Substitutions in a nanobody against an AbiV family protein

The target is an AbiV family abortive infection protein from a Thorarchaeota archaeon, possibly a single domain of it. The site spans several helices and neighboring loops.

Target sequence: MLDSLEEAILLLEQAHRSGDNIDLEQVVDFIIGQQIRYGQDAGIFVESRNVSRSKVRVYTGEKIQTYLAAKNILTIESTRALVLTRSSSESASSSIAIAASWLENQCFSDFCVAGECKHSTVAFMRYLNALGTNDRLDHMISKLSKFRDGKGGWTGFPYFFTFLALAEIESQIANDELYYALTFAKDRFKRNRSEEPFISRRNEILTCLQNRFGQSLLSHV

Starting nanobody: QVQLQESGGGLVQAGGSLRLSCTYSGQTSNIVSLGWFRQAPGKERETVATIFLYAPIIQYADAVKGRFTISRDNAKDTVYLEMNSLKPEDTAVYYCASREFGKFGFYQYNWGQGTQVTVSS

Predicted structure:
């Protein structure tokens, strides 16, 4: 029995990554049920009232400290989760459309770096990738490249979350950023210890890279 | 495997209009999105417009917004690109493509053969 939106999103993410053909209708219906459908906030997804909002984190475990960033990322990730199901249902299609309309009006839909909007920008890139969009992604990655810190990361951006998003994107400009990050990845993984489930989620980056580039590239770092 | 066939290209004067068509067939159940792309001589291929198949989400390149319209006819398995107010800069080979959800969460593309659009000044 589902009692949190975050839990529902994670179930859809796991089904997507494993390729399992599990009946996700109840999970999809739960997510849709958390959406504001009318008014100025139409499109936003909200967490269940009985769920604590302290220590909200992105998928790879980096902290989100502001309520606004946590709210925005929850909506982005709920929408992406519905997109990944490829549901033919009219309710899913309508929910995605309402959410997409709201998302397109936000600063992170173009590229936003104010405070924690960097986290929302990365989440939005993952959403765009799920839609099958390349041109906007390449534009956003081009802007991201200007934040390279020279140590395999991007200044002010969540390291593992950004690396994961890039690993999921099939484009040459994403590959350029991945090659930049690979030089330092071994040290970064060693130095940035975490706990489950984030250890396993961070290791998904390596799985993505192996699938795209093969084991020989990873052994050079 | 998905097969895509473009038609409707040709020569047109600046300010004119064209309608491109793309019929898709084969193993289409995994298609996530369809799109139009273009490649001008000496340039890289670029996205023109895309349409997501599971919700009414359409995206356009900035250079074509307000001039081009992508649409889909589900009954005919056909995607269209209505091109209005054409400029010489729109001269390119236009490709229809499908994006499929692939193994391990990666996407892969299937491409048509392309159709030439030439806009004379």

All structures and binding effects here are computed, not measured. Numbering is sequential along each chain, with no antibody scheme. Substituted residues belong to the nanobody, and the partners they contact belong to the target. Each step is compared with the baseline, the best design so far.

Problem 1. Report the expected effect of Val32Glu/Phe104His. Val32 in CDR1 grazes Arg86, Ala130 and Leu131; Phe104 in CDR3 rests against Asn211.

Solution. Binding is likely much impaired, and no reliable pose emerges. Both side chains become more polar, and shielding them from water may be costly.

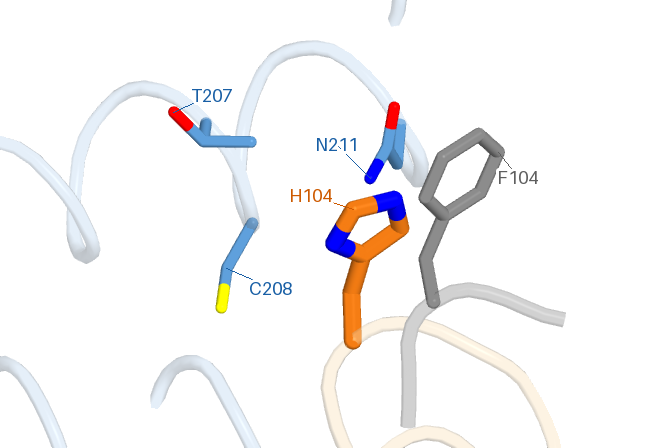
Phe104His overlaid on the baseline pose near Thr207, Cys208 and Asn211, with the old side chain gray, the new orange and target residues blue. Here and below, any dashes link polar atoms that lie close in one sampled model; the discussion ignores those that don't recur across predictions.

Problem 2. Does Ile57Phe/Phe101Tyr/Phe106Trp enhance predicted affinity? Ile57 in CDR2 meets Ala100 and Leu131. In CDR3, Phe101 touches His16, and Phe106 touches Glu170, Cys208, Asn211 and Arg212.

Solution. No, predicted affinity is greatly diminished, and the pose is uncertain. All three residues grow, so crowding is plausible.

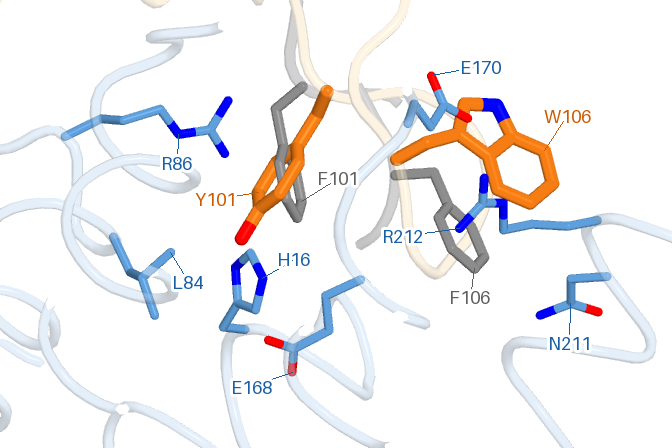
Phe106Trp and Phe101Tyr overlaid on the baseline pose near His16, Glu170 and Arg212.

Problem 3. Determine whether modelled binding rises after Val32Ile/Ala55Gly. Val32 brushes Arg86, Ala130 and Leu131; Ala55 in CDR2 sits against Ser93 and Ile96.

Solution. No, modelled binding falls, with no dependable pose. Glycine removes a packing methyl group and may loosen the loop, though isoleucine could also contribute.

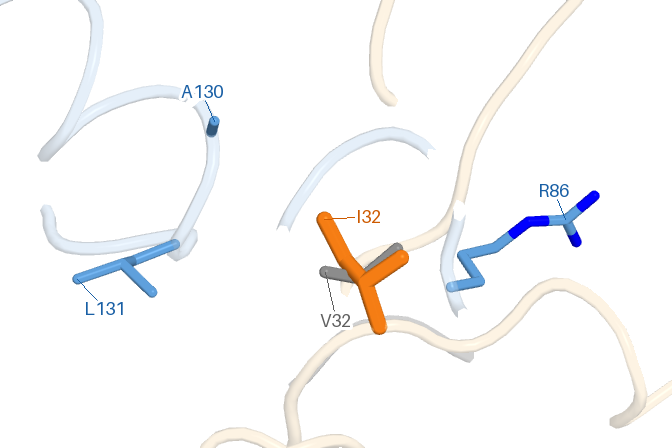
Val32Ile beside Arg86, Ala130 and Leu131.

Problem 4. Would you expect Ser33Gly/Tyr54Ser/Phe101Arg to bind more strongly or weakly? Ser33 in CDR1 skims Leu131 and Gly132. Tyr54 in CDR2 lies against Arg86, with a backbone hydrogen bond to Ser93, and Phe101 meets His16.

Solution. Much more weakly, by prediction, and without a clear placement. Removing two aromatic rings probably sacrifices packing.

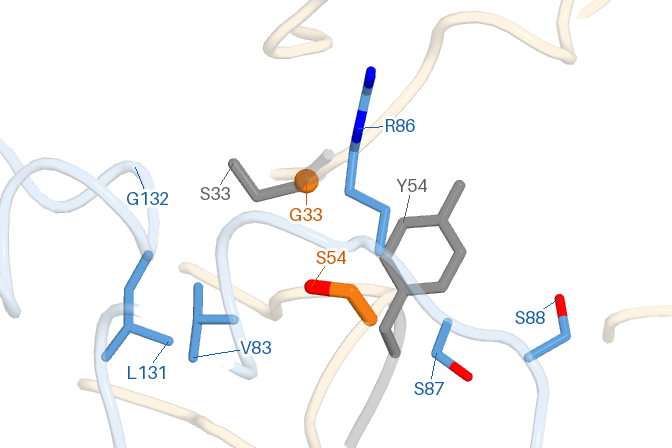
Tyr54Ser and Ser33Gly overlaid on the baseline pose near Arg86, Leu131 and Gly132.

Problem 5. Report the expected effect of Ser33Ile/Tyr54Leu/Ala55Leu. Ser33 lightly touches Leu131 and Gly132, Tyr54 engages Arg86 and Ser93, and Ala55 meets Ser93 and Ile96.

Solution. Binding is likely much impaired, and the pose is unresolved. Branched side chains may overfill positions 33 and 55, or replace the ring at 54 poorly.

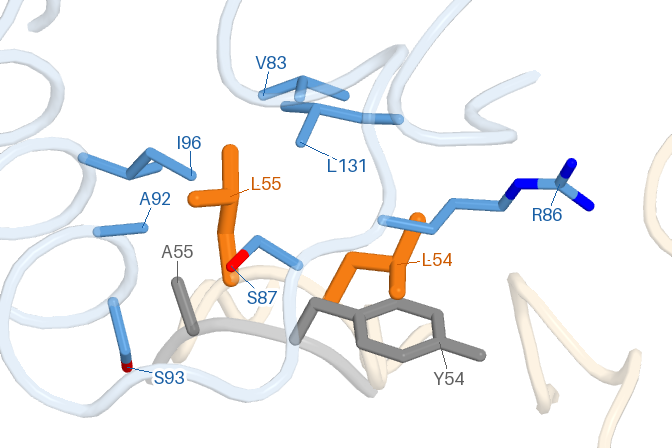
Tyr54Leu and Ala55Leu overlaid on the baseline pose near Arg86, Ser93 and Ile96.

Problem 6. Does Val32Phe/Phe101Tyr/Phe106Leu enhance predicted affinity? Val32 grazes Arg86, Ala130 and Leu131, Phe101 touches His16, and Phe106 meets Glu170, Cys208, Asn211 and Arg212.

Solution. Yes, predicted affinity is greatly enhanced, and this becomes the baseline. Phe32 packs against Arg86, Tyr101 adds Leu84 and Arg86, and Leu106 adds Glu168. Broader packing may outweigh the hydrogen bonds lost by nanobody Arg99 and Tyr107, though no substitution can be credited alone. Tyr101 also appears in step 2, suggesting that its companions cause that decline.

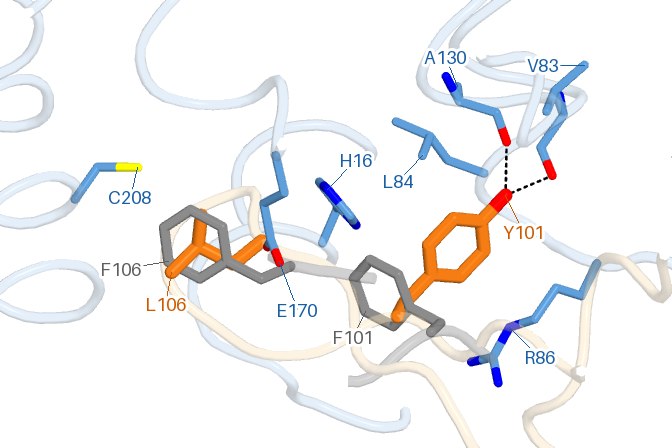
Phe106Leu and Phe101Tyr near His16, Leu84, Glu170 and Cys208.

Problem 7. Determine whether modelled binding rises after Asn30Gln/Phe52Met. Asn30 in CDR1 hydrogen-bonds to Arg86; Phe52 in CDR2 contacts Val83 and Leu131.

Solution. Yes, modelled binding rises, and both substitutions are kept. Gln30 retains the bond, Met52 keeps only Leu131, and nanobody Tyr54 loses its backbone bond to Ser93. These contacts do not explain the gain, though flexible methionine may fit more easily.

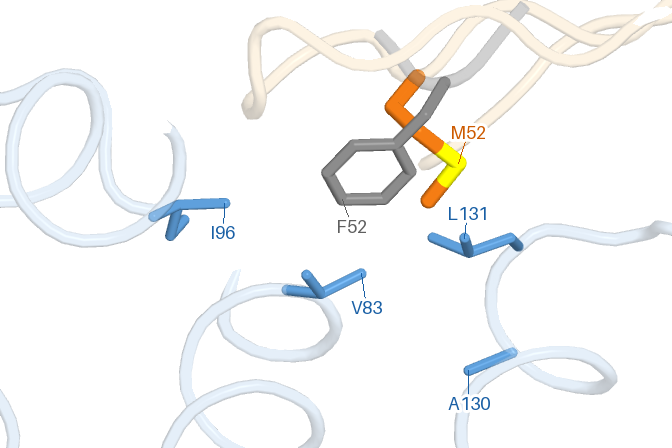
Phe52Met near Val83, Ile96 and Leu131.

Problem 8. Would you expect Tyr109His to bind more strongly or weakly? Tyr109 in CDR3 has no persistent target contact in this baseline.

Solution. More strongly, by prediction, so His109 is kept. It too lacks a lasting contact, but nanobody Tyr101 trades a hydrogen bond with the Leu84 backbone for bonds to Glu13 and Arg80. The effect may be indirect, through the shape of CDR3.

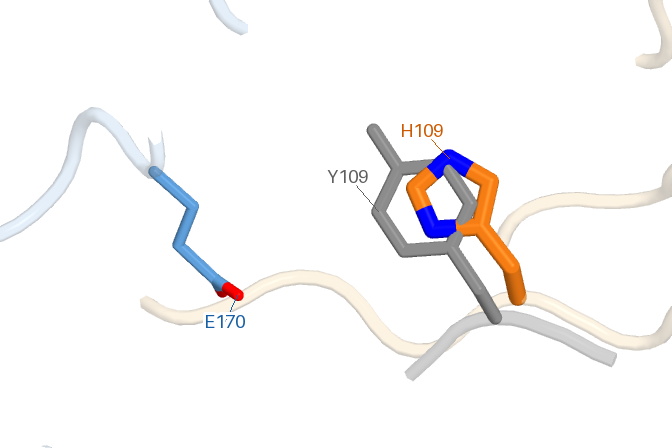
Tyr109His shown with Glu170.

Problem 9. Report the expected effect of Tyr54Trp/Ala55Val/Lys103Trp. Tyr54 lies along Arg86, Ser87 and Ser88, Ala55 meets Ile96, and Lys103 in CDR3 brushes Arg17.

Solution. Binding is likely much impaired, with no trustworthy pose. The added bulk may not fit.

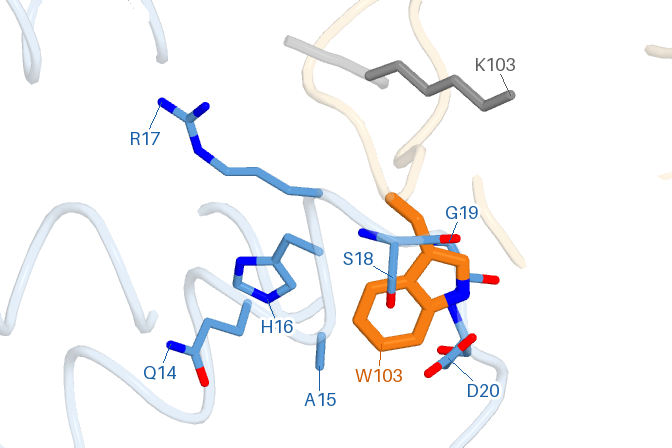
Lys103Trp overlaid on the baseline pose near His16, Arg17 and Ser18.

Problem 10. Does Arg99Thr enhance predicted affinity? Arg99 in CDR3 hydrogen-bonds to the backbone of Asn129 and Ala130.

Solution. No, predicted affinity is greatly diminished, and the placement is doubtful. Arginine's long side chain can donate hydrogen bonds to carbonyls at a helix end, which threonine probably cannot reach.

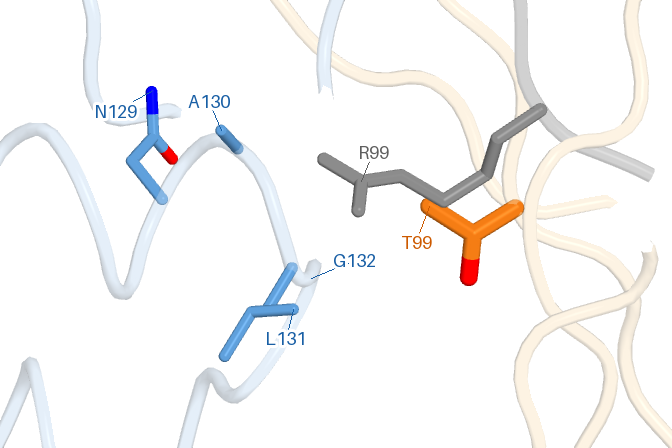
Arg99Thr near Asn129, Ala130 and Gly132.

Problem 11. Determine whether modelled binding rises after Phe32Leu/Phe104Lys/Tyr107Ile. Phe32 contacts Leu84 and Arg86; Phe104 contacts Thr207, Cys208 and Asn211; Tyr107 in CDR3 contacts Leu84, Asn129 and Ala130.

Solution. No, modelled binding falls sharply, leaving no settled pose. Three flat packing surfaces disappear together, so their individual importance is unclear.

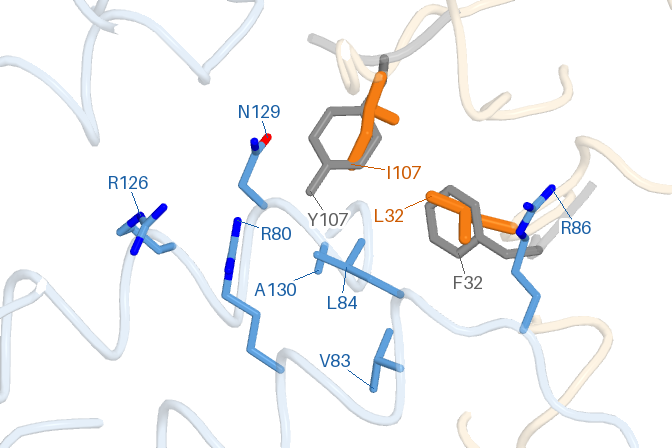
Phe32Leu and Tyr107Ile near Leu84, Arg86 and Ala130.

Problem 12. Would you expect Tyr107Gly to bind more strongly or weakly? Tyr107 rests on Leu84, Asn129 and Ala130.

Solution. Much more weakly, by prediction, with an uncertain pose. This lone substitution points to Tyr107 itself: removing the ring probably leaves a gap and loosens CDR3.

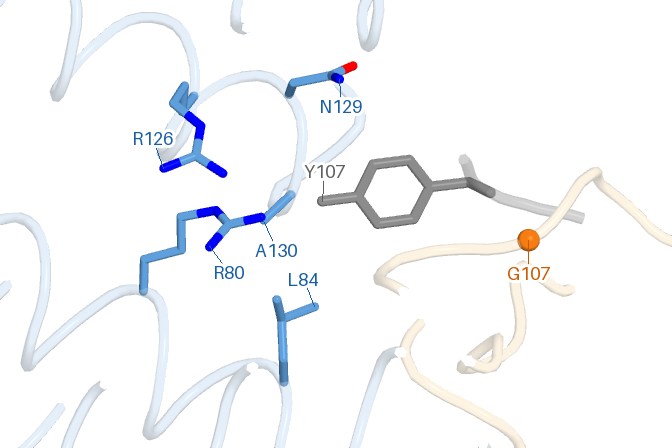
Tyr107Gly overlaid on the baseline pose near Leu84, Asn129 and Ala130.

Problem 13. Report the expected effect of Ser29Ala/Thr50Met/Tyr101Phe. Ser29 in CDR1 bonds to Arg86 through its backbone. Thr50 in CDR2 hydrogen-bonds to the Leu131 backbone and touches Gly132. Tyr101 bonds to Glu13 and Arg80 and packs against His16 and Leu84.

Solution. Binding is likely impaired. Ala29 keeps its backbone bond, but Met50 only skims Leu131 and Gly132, and Phe101 packs without hydrogen bonding. Losing the hydroxyls at 50 and 101 plausibly explains the decline.

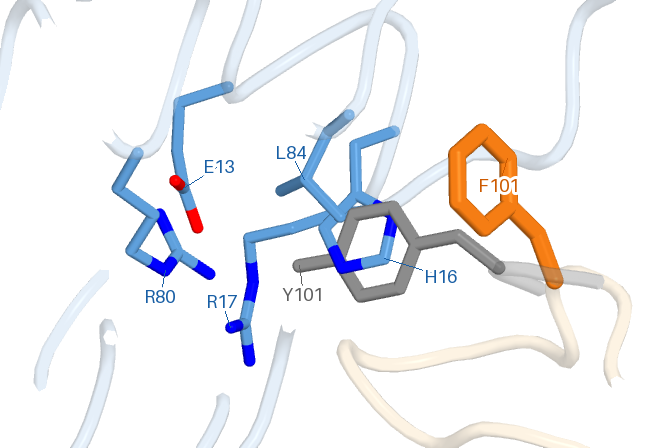
Tyr101Phe near Glu13, His16, Arg80 and Leu84.

Problem 14. Does Gly102Leu/Phe104Ile/Gly105Arg, all in CDR3, enhance predicted affinity? Both glycines graze Arg17, Gly105 also brushes Glu168, and Phe104 meets Thr207, Cys208 and Asn211.

Solution. No, predicted affinity is greatly diminished, without a reliable pose. The loop may need glycine's flexibility, the ring at 104, or both.

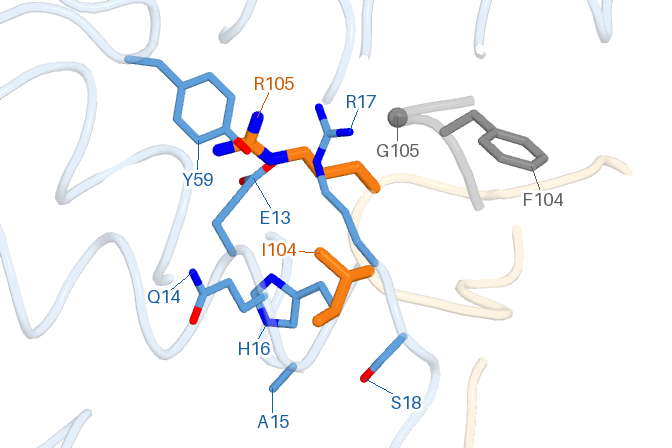
Gly105Arg and Phe104Ile overlaid on the baseline pose near Glu13, His16 and Arg17.

Problem 15. Determine whether modelled binding rises after Tyr101Phe/Gly105Ala. Tyr101 engages Glu13, Arg80, His16 and Leu84; Gly105 lightly touches Arg17 and Glu168.

Solution. No, modelled binding falls sharply, and the pose is unclear. Phe101 accompanies a smaller decline in step 13, hinting that even a methyl group at 105 strains the loop.

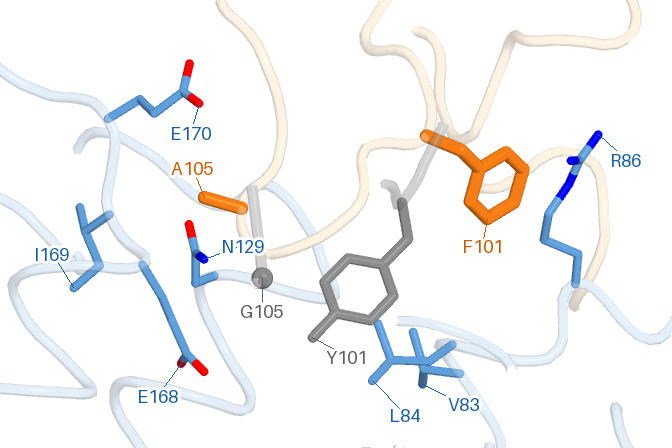
Tyr101Phe and Gly105Ala near Leu84, Arg86 and Glu168.

The best design comes from step 8 and carries Asn30Gln/Val32Phe/Phe52Met/Phe101Tyr/Phe106Leu/Tyr109His. It is predicted to bind far better than the start, with a confidently modelled interface.

Final nanobody: QVQLQESGGGLVQAGGSLRLSCTYSGQTSQIFSLGWFRQAPGKERETVATIMLYAPIIQYADAVKGRFTISRDNAKDTVYLEMNSLKPEDTAVYYCASREYGKFGLYQHNWGQGTQVTVSS

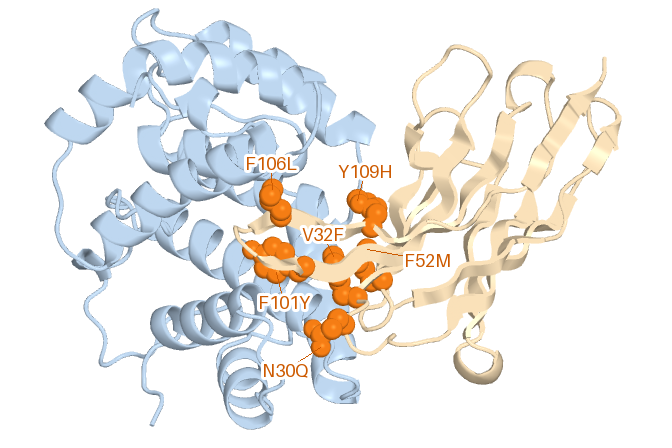
The whole final complex, with the target pale blue, the nanobody pale orange and side chains that differ from the start as orange spheres.

The predictions favor a nanobody anchored by CDR3. The clearest cases are Arg99, bonding to the target backbone at Asn129 and Ala130, and Tyr107, covering those residues and Leu84. Histidine is preferred over tyrosine at 109, apparently indirectly.

Evidence from combined substitutions is less certain. It favors tyrosine at 101 to reach the target's Glu13 and Arg80, phenylalanine at 104 and leucine at 106 near its Cys208, and Gln30, Phe32 and Tyr54 around its Arg86. Nanobody Thr50, Met52 and Ile57 surround the target's Leu131, supplying a hydroxyl and nonpolar packing. The predictions discourage stripping away the interface's aromatic rings wholesale, replacing Ala55 or the glycines at 102 and 105, and adding tryptophan bulk at 54, 103 or 106.